Changing a nanobody against ribosomal protein L21

The nanobody covers a largely hydrophobic patch of β-strands on Rickettsia 50S ribosomal protein L21, including an exposed strand edge and the loop that follows it.

Target sequence: MFAVVKCGSKDYKVSAGDVIDVEKLDRTVGSVIKLDQVLLRSSGKKLEIGYPAVKGLVVEASIVEHFKDRKILVFKKKRRKNYRRKNGHRQNLTKIKIIKI

Starting nanobody: QVQLVESGGGLVQAGGSLRLSCAASGRTSSIAAVGWFRQAPGKEREIVGAIILRYDLTYYADSVRGRVTISRDYAQNTVYLQMNSLKPEDTAVYYCAALELTGSTGYLDTGDMNYWGQGTQVTVSS

This is the structural model for those sequences.
Amino acid sequence: MFAVVKCGSKDYKVSAGDVIDVEKLDRTVGSVIKLDQVLLRSSGKKLEIGYPAVKGLVVEASIVEHFKDRKILVFKKKRRKNYRRKNGHRQNLTKIKIIKI
Amino acid sequence: QVQLVESGGGLVQAGGSLRLSCAASGRTSSIAAVGWFRQAPGKEREIVGAIILRYDLTYYADSVRGRVTISRDYAQNTVYLQMNSLKPEDTAVYYCAALELTGSTGYLDTGDMNYWGQGTQVTVSS
Repeated sequence: MFAVVKCGSKDYKVSAGDVIDVEKLDRTVGSVIKLDQVLLRSSGKKLEIGYPAVKGLVVEASIVEHFKDRKILVFKKKRRKNYRRKNGHRQNLTKIKIIKI
Repeated sequence: QVQLVESGGGLVQAGGSLRLSCAASGRTSSIAAVGWFRQAPGKEREIVGAIILRYDLTYYADSVRGRVTISRDYAQNTVYLQMNSLKPEDTAVYYCAALELTGSTGYLDTGDMNYWGQGTQVTVSS
């Protein structure tokens, strides 16, 4: 049994118990959230699809932590003057654990 | 209205491969998903797999997982079913079907598909 949920600008294929990293969510660690943009759910024999989302479905998840990802490097071409910082741009992420689909 | 035409069926030896095509014509812009179904003699029609066109998301039934791949040719409005490692139990008439989403939710099931092709026979000999 799995679902595909849209969270931020990305889609995630998830099952209960999965831990995934999503774009930063403005929620406290330990809180339970509901992801309501469920694009698809497979429950064995039944395959539901939504446009844009399956009506009446939510995926429950808990906030595990917030952190910065060090994999994203954004190199801006230098403009004259006022270029002050050359670090990779780190993406703010939230780790969530899928509770219920 | 949408028309679907399957092709690529035939006789193949066990262990072989076959690629089915589903060409769509008509008002295809409203189609949200294309499914492949099969019906063996004396059995009910069952889903083999599907592609949800908006996301290019594929689904495969457990009985064929790992042996089939669904892809699409966006320019030709064609969806393919590549079948590998074919077994005699894969012998069936294979149908493509299309789902039109007019509301917010749809189901990929024989009773809910809006358009069906005529079917193409696949026979796997031992």

All structures and binding outcomes here are computer predictions, not measurements. Numbering runs sequentially along each chain rather than following an antibody scheme. Each design changes nanobody residues in the parent, the best sequence so far, and is compared with it.

1. p.Ala32Val + p.Tyr55Phe + p.Tyr107Glu + p.Leu108Phe. Ala32 in CDR1 grazes target Ile49, and Tyr55 in CDR2 touches target Leu39. In CDR3, Tyr107 lies against target Lys46 and Glu48, and Leu108 against Leu47 and Ile49. The combination is predicted to be neutral, so the parent stays. Phe55 adds target Val4 and Leu40, but Val32 and Phe108 lose Ile49. Glu107 forms a salt bridge with Lys46 while approaching the like-charged Glu48. Gains and losses may cancel.

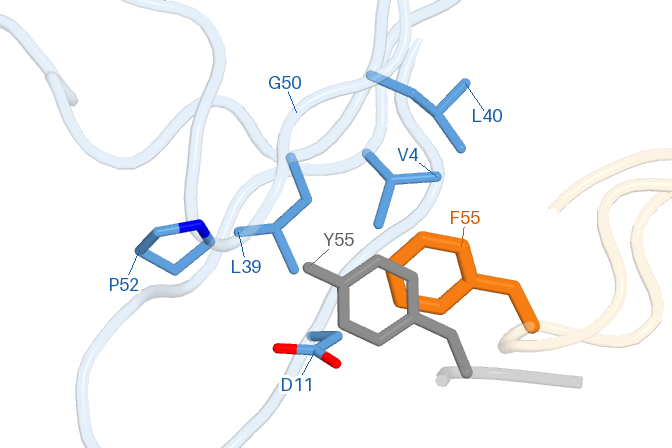
Position 55 with p.Tyr55Phe near target Val4, Leu39 and Leu40, with the old side chain gray, the new one orange and target residues blue. These views use one predicted model apiece and draw its polar contacts as dashes; only those that persist from model to model count as bonds in the text.

2. p.Ile52Val. Ile52 in CDR2 rests against target Leu40 and Ile49. Predicted affinity is essentially unchanged, and the parent remains. The shorter valine keeps only Ile49, suggesting that the Leu40 contact contributes little here.

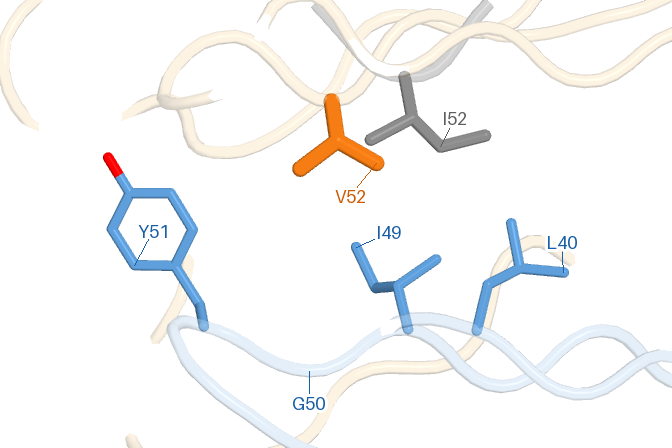
The p.Ile52Val change beside target Leu40 and Ile49.

3. p.Ser104Gly. Ser104 in CDR3 makes a backbone hydrogen bond with target Tyr51. Predicted affinity is higher, and this design becomes the parent. The bond persists, so contacts do not explain the gain. Glycine may ease a backbone conformation that side chains hinder.

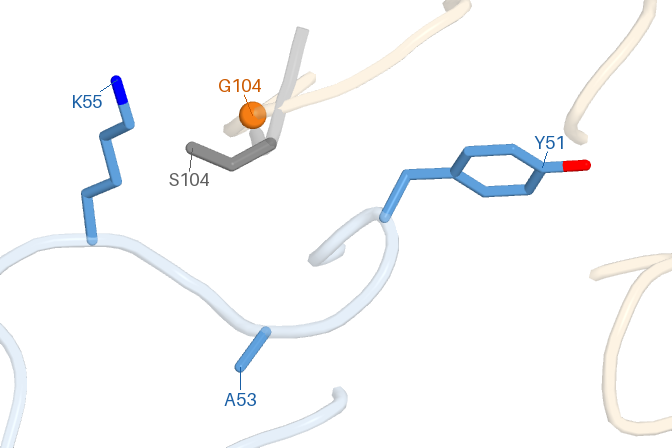
The p.Ser104Gly change near target Tyr51, Ala53 and Lys55.

4. p.Ile52Val. In the current parent, Ile52 contacts only target Ile49. The change is again predicted to be neutral and is set aside. Valine keeps that contact, apparently without needing the extra carbon.

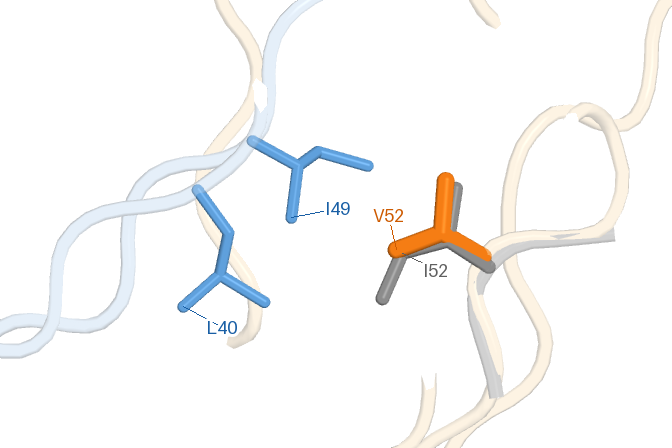
Position 52 with p.Ile52Val and target Leu40 and Ile49.

5. p.Tyr55Phe + p.Leu108Val. Tyr55 touches target Leu39 and hydrogen-bonds to the Pro52 backbone. Leu108 pairs its backbone with target Leu47 and touches Leu47 and Ile49. The calculation favors this design, and both changes are carried forward. Phe55 trades the hydrogen bond for target Val4 and Leu40, while Val108 preserves leucine's contacts. Phenylalanine plausibly suits the nonpolar patch and valine the strand pairing, though neither is tested alone.

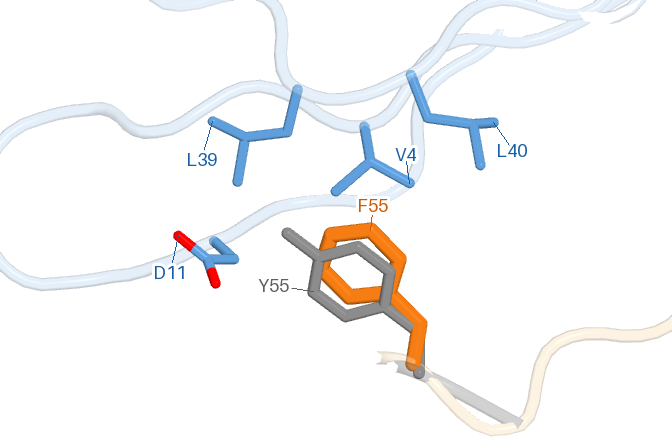
The p.Tyr55Phe change near target Val4, Leu39 and Leu40, with the old binder overlaid on the new pose.

6. p.Gly106Leu. Gly106 in CDR3 forms a backbone hydrogen bond with target Ile49. Predicted affinity is lower, so glycine stays. Leu106 keeps the bond and reaches target Tyr51, but binder Leu101 loses target Ile49 and Gly50. The added contact may not repay the rearrangement.

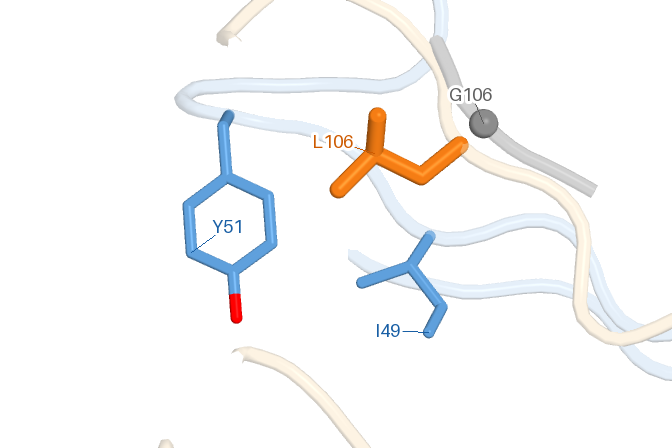
The p.Gly106Leu change beside target Ile49 and Tyr51.

7. p.Thr105Tyr + p.Val108Met. Thr105 in CDR3 touches target Val54, and Val108 touches Leu47 and Ile49. The pair is predicted to destabilize the complex strongly and is dropped. Both replacements keep those partners, while binder Leu101 loses target Gly50 and Tyr107 loses Lys46. Larger side chains may distort the loop, but the contacts explain little.

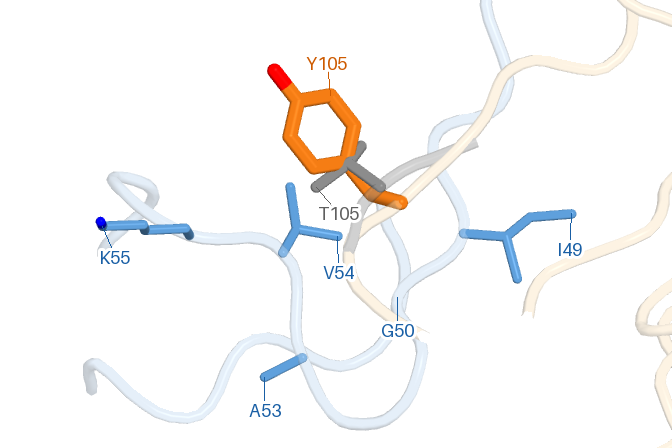
The p.Thr105Tyr change near target Ala53, Val54 and Lys55.

8. p.Gly104Glu + p.Val108Leu. These residues make backbone hydrogen bonds with target Tyr51 and Leu47, respectively. Predicted affinity is much lower, and the parent stands. Both bonds survive, though binder Leu101 loses target Ile49 and Gly50. Since Leu108 served in earlier parents, the side chain added at 104 is the likelier cause.

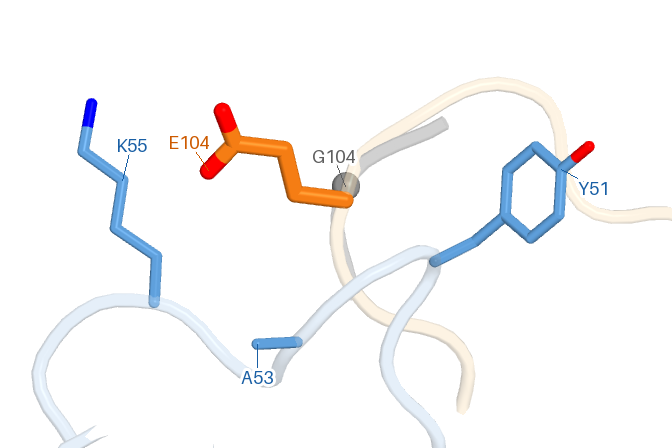
The p.Gly104Glu change near target Tyr51, Ala53 and Lys55.

9. p.Gly103Arg + p.Gly106Arg. In CDR3, Gly103 only brushes target Tyr51, and Gly106 bonds to the Ile49 backbone. Together the changes are predicted to be beneficial, giving a new parent. Arg103 lies against Tyr51, and Arg106 keeps the backbone bond. Binder Arg54 gains a salt bridge with target Asp11, albeit near the like-charged Lys6. These new contacts may help, and position 106 evidently has room for a long side chain.

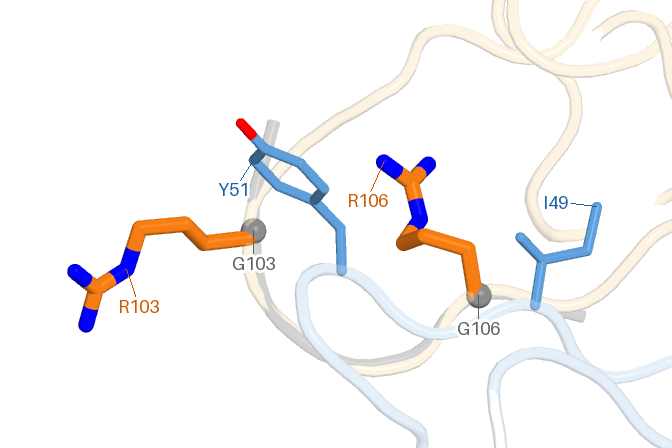
The p.Gly103Arg + p.Gly106Arg changes beside target Ile49 and Tyr51.

10. p.Leu101Ala + p.Arg103Leu + p.Thr105Ile + p.Val108Phe. Leu101 and Arg103 contact target Tyr51. Thr105 touches target Val54 and hydrogen-bonds to the Lys55 backbone, while Val108 touches Leu47 and Ile49. The calculation strongly disfavors the set, which is discarded. Ile105 has no hydroxyl and loses the hydrogen bond, Leu103 only skims the target, and Phe108 loses Ile49. Any of these could contribute.

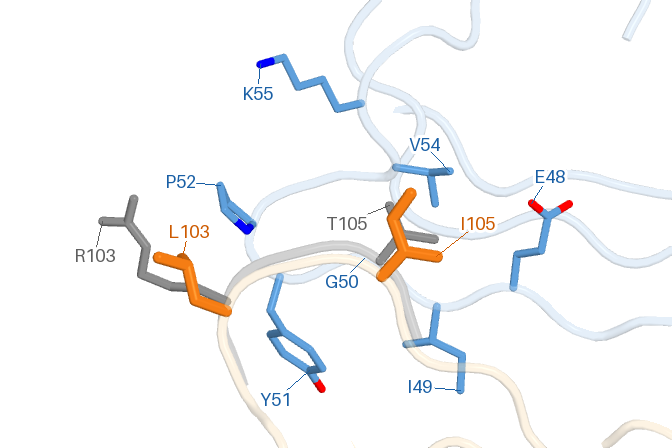
The p.Arg103Leu + p.Thr105Ile changes near target Tyr51, Val54 and Lys55.

11. p.Thr102Ile + p.Gly104Met. Thr102 in CDR3 grazes target Tyr51, whose backbone bonds to Gly104. The design is predicted to be strongly deleterious, leaving the parent in place. Both contacts remain and offer no explanation, but the result fits a preference for glycine at 104.

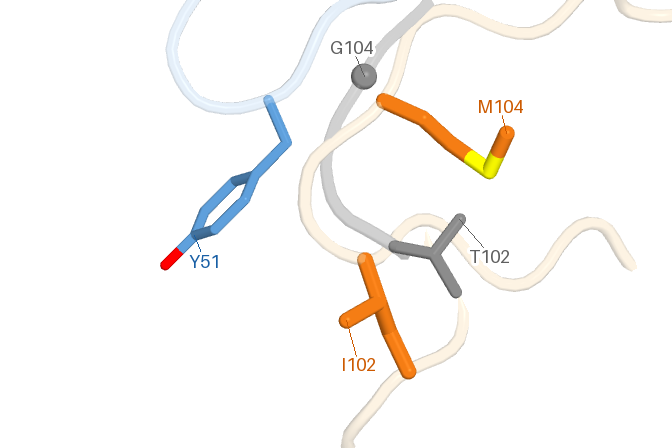
The p.Thr102Ile + p.Gly104Met changes beside target Tyr51.

12. p.Tyr59Leu + p.Arg103Leu. Tyr59 in CDR2 touches target Leu47 and hydrogen-bonds to the Gly44 backbone, while Arg103 rests against Tyr51. Predicted affinity is about the same, and neither change is kept. Leu59 exchanges the bond for contact with target Phe2, and Leu103 still meets Tyr51. Neither that bond nor the charge at 103 appears essential.

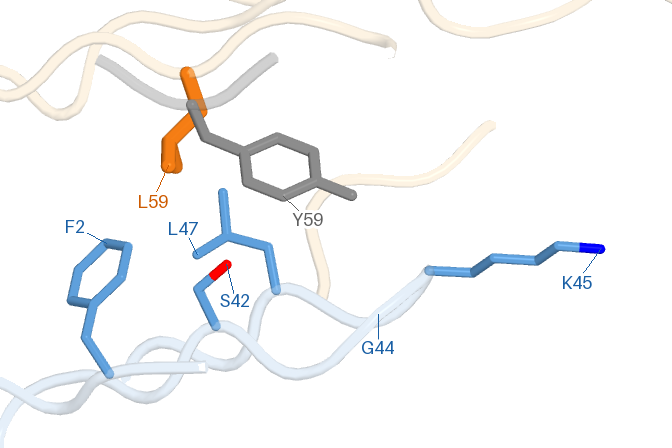
The p.Tyr59Leu change near target Phe2, Gly44 and Leu47.

13. p.Gly104Thr + p.Val108Tyr. The old residues pair their backbones with target Tyr51 and Leu47. The calculation strongly disfavors this design, so the parent is retained. The binder cannot be placed reliably, leaving its contacts unknown. Branching at 104, bulk at 108, or both may upset the pairing.

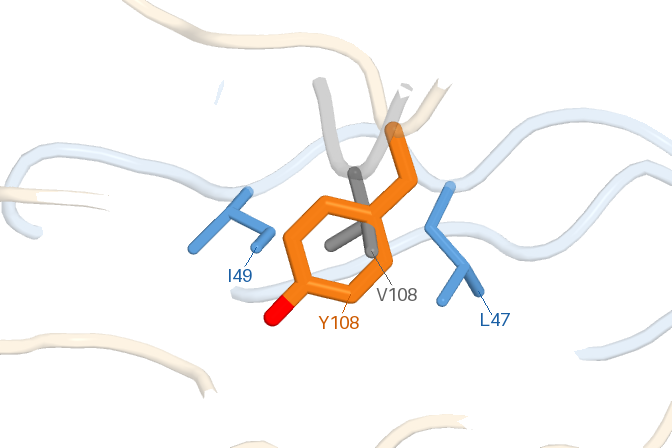
The p.Val108Tyr change with target Leu47 and Ile49.

14. p.Phe55Val + p.Leu57Tyr + p.Tyr59Trp + p.Tyr107Trp. Phe55 covers target Val4, Asp11, Leu39 and Leu40. Leu57 in CDR2 touches target Phe2 and Lys13, Tyr59 meets Gly44 and Leu47, and Tyr107 meets Glu48. These changes are predicted to destabilize the complex and are not adopted. Both tryptophans broaden their contacts, and Tyr57 swaps Phe2 for Val4. However, Val55 hardly reaches its patch and binder Arg54 loses its salt bridge, which may outweigh the gains.

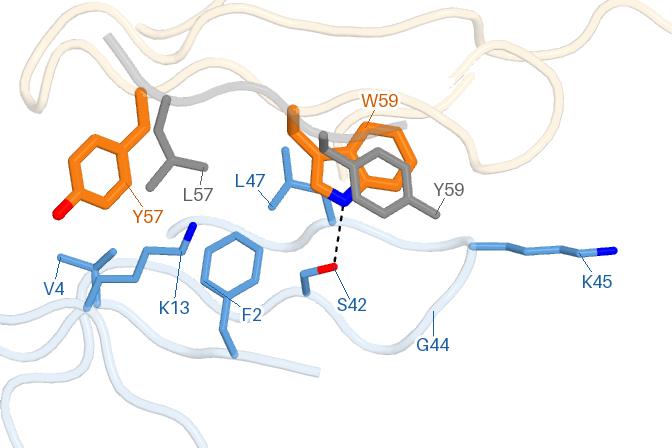
The p.Leu57Tyr + p.Tyr59Trp changes near target Phe2, Val4, Lys13, Ser42 and Leu47.

15. p.Val34Ile + p.Ile52Phe + p.Leu57Ile + p.Leu101Ile. Val34 in CDR1 has no lasting target contact. Ile52 touches target Leu47 and Ile49, Leu57 touches Phe2 and Lys13, and Leu101 touches Tyr51. The set is predicted to stabilize the complex and becomes the parent. Phe52 adds target Leu40, and the isoleucines keep their predecessors' contacts, although binder Arg103 leaves Tyr51 and Val108 leaves Ile49. The ring may fill the hydrophobic patch better, but its effect is not isolated.

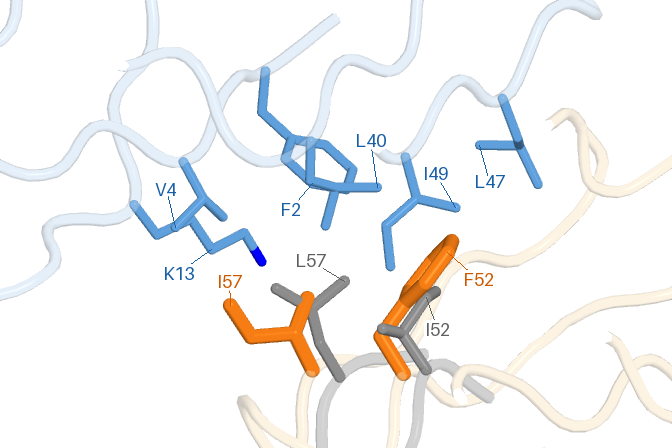
The p.Ile52Phe + p.Leu57Ile changes near target Phe2, Lys13, Leu40, Leu47 and Ile49.

16. p.Thr105Gln + p.Arg106Ser. Thr105 touches target Val54 and bonds to the Lys55 backbone, while Arg106 pairs with Ile49. Predicted affinity is much lower, and the parent is kept. Ser106 preserves the pairing, but Gln105 loses the Lys55 bond, perhaps because its polar group sits too far out.

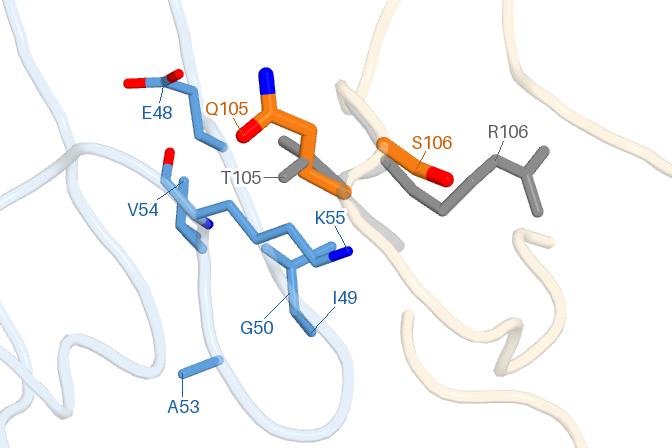
The p.Thr105Gln + p.Arg106Ser changes near target Ile49, Val54 and Lys55.

Design 15 is the best overall, also carrying the changes from designs 3, 5 and 9. Its predicted affinity is much higher than the starting nanobody's, with moderate confidence in the modelled interface.

Final nanobody: QVQLVESGGGLVQAGGSLRLSCAASGRTSSIAAIGWFRQAPGKEREIVGAIFLRFDITYYADSVRGRVTISRDYAQNTVYLQMNSLKPEDTAVYYCAALEITRGTRYVDTGDMNYWGQGTQVTVSS

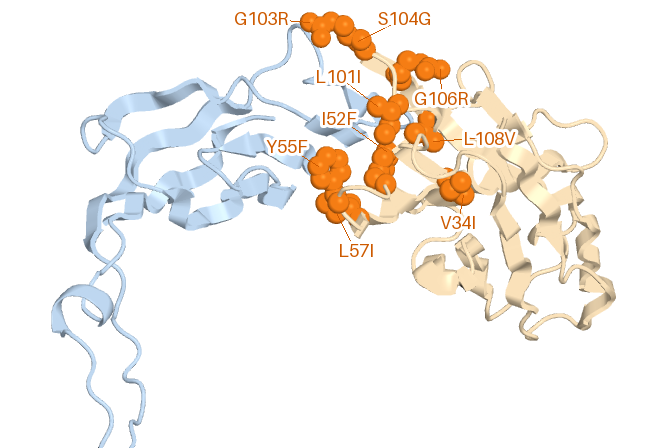
The final complex, with the target pale blue, the binder pale orange and side chains that differ from the start as orange spheres.

Against this target, the predictions favor a CDR3 that pairs binder positions 104, 106 and 108 with the backbone of target Tyr51, Ile49 and Leu47. They favor glycine at 104, the only gain from a lone change, along with threonine at 105 to reach the Lys55 backbone and a compact valine at 108. In CDR2, the favored combinations place phenylalanines at 52 and 55 over target Val4, Leu39, Leu40, Leu47 and Ile49, an aliphatic residue at 57 against Phe2, and Arg54 opposite Asp11. Positions 59 and 103 appear more tolerant. The predictions argue against leucine at 106 and, from combined changes only, against bulk at 104, replacing Thr105 or shrinking Phe55.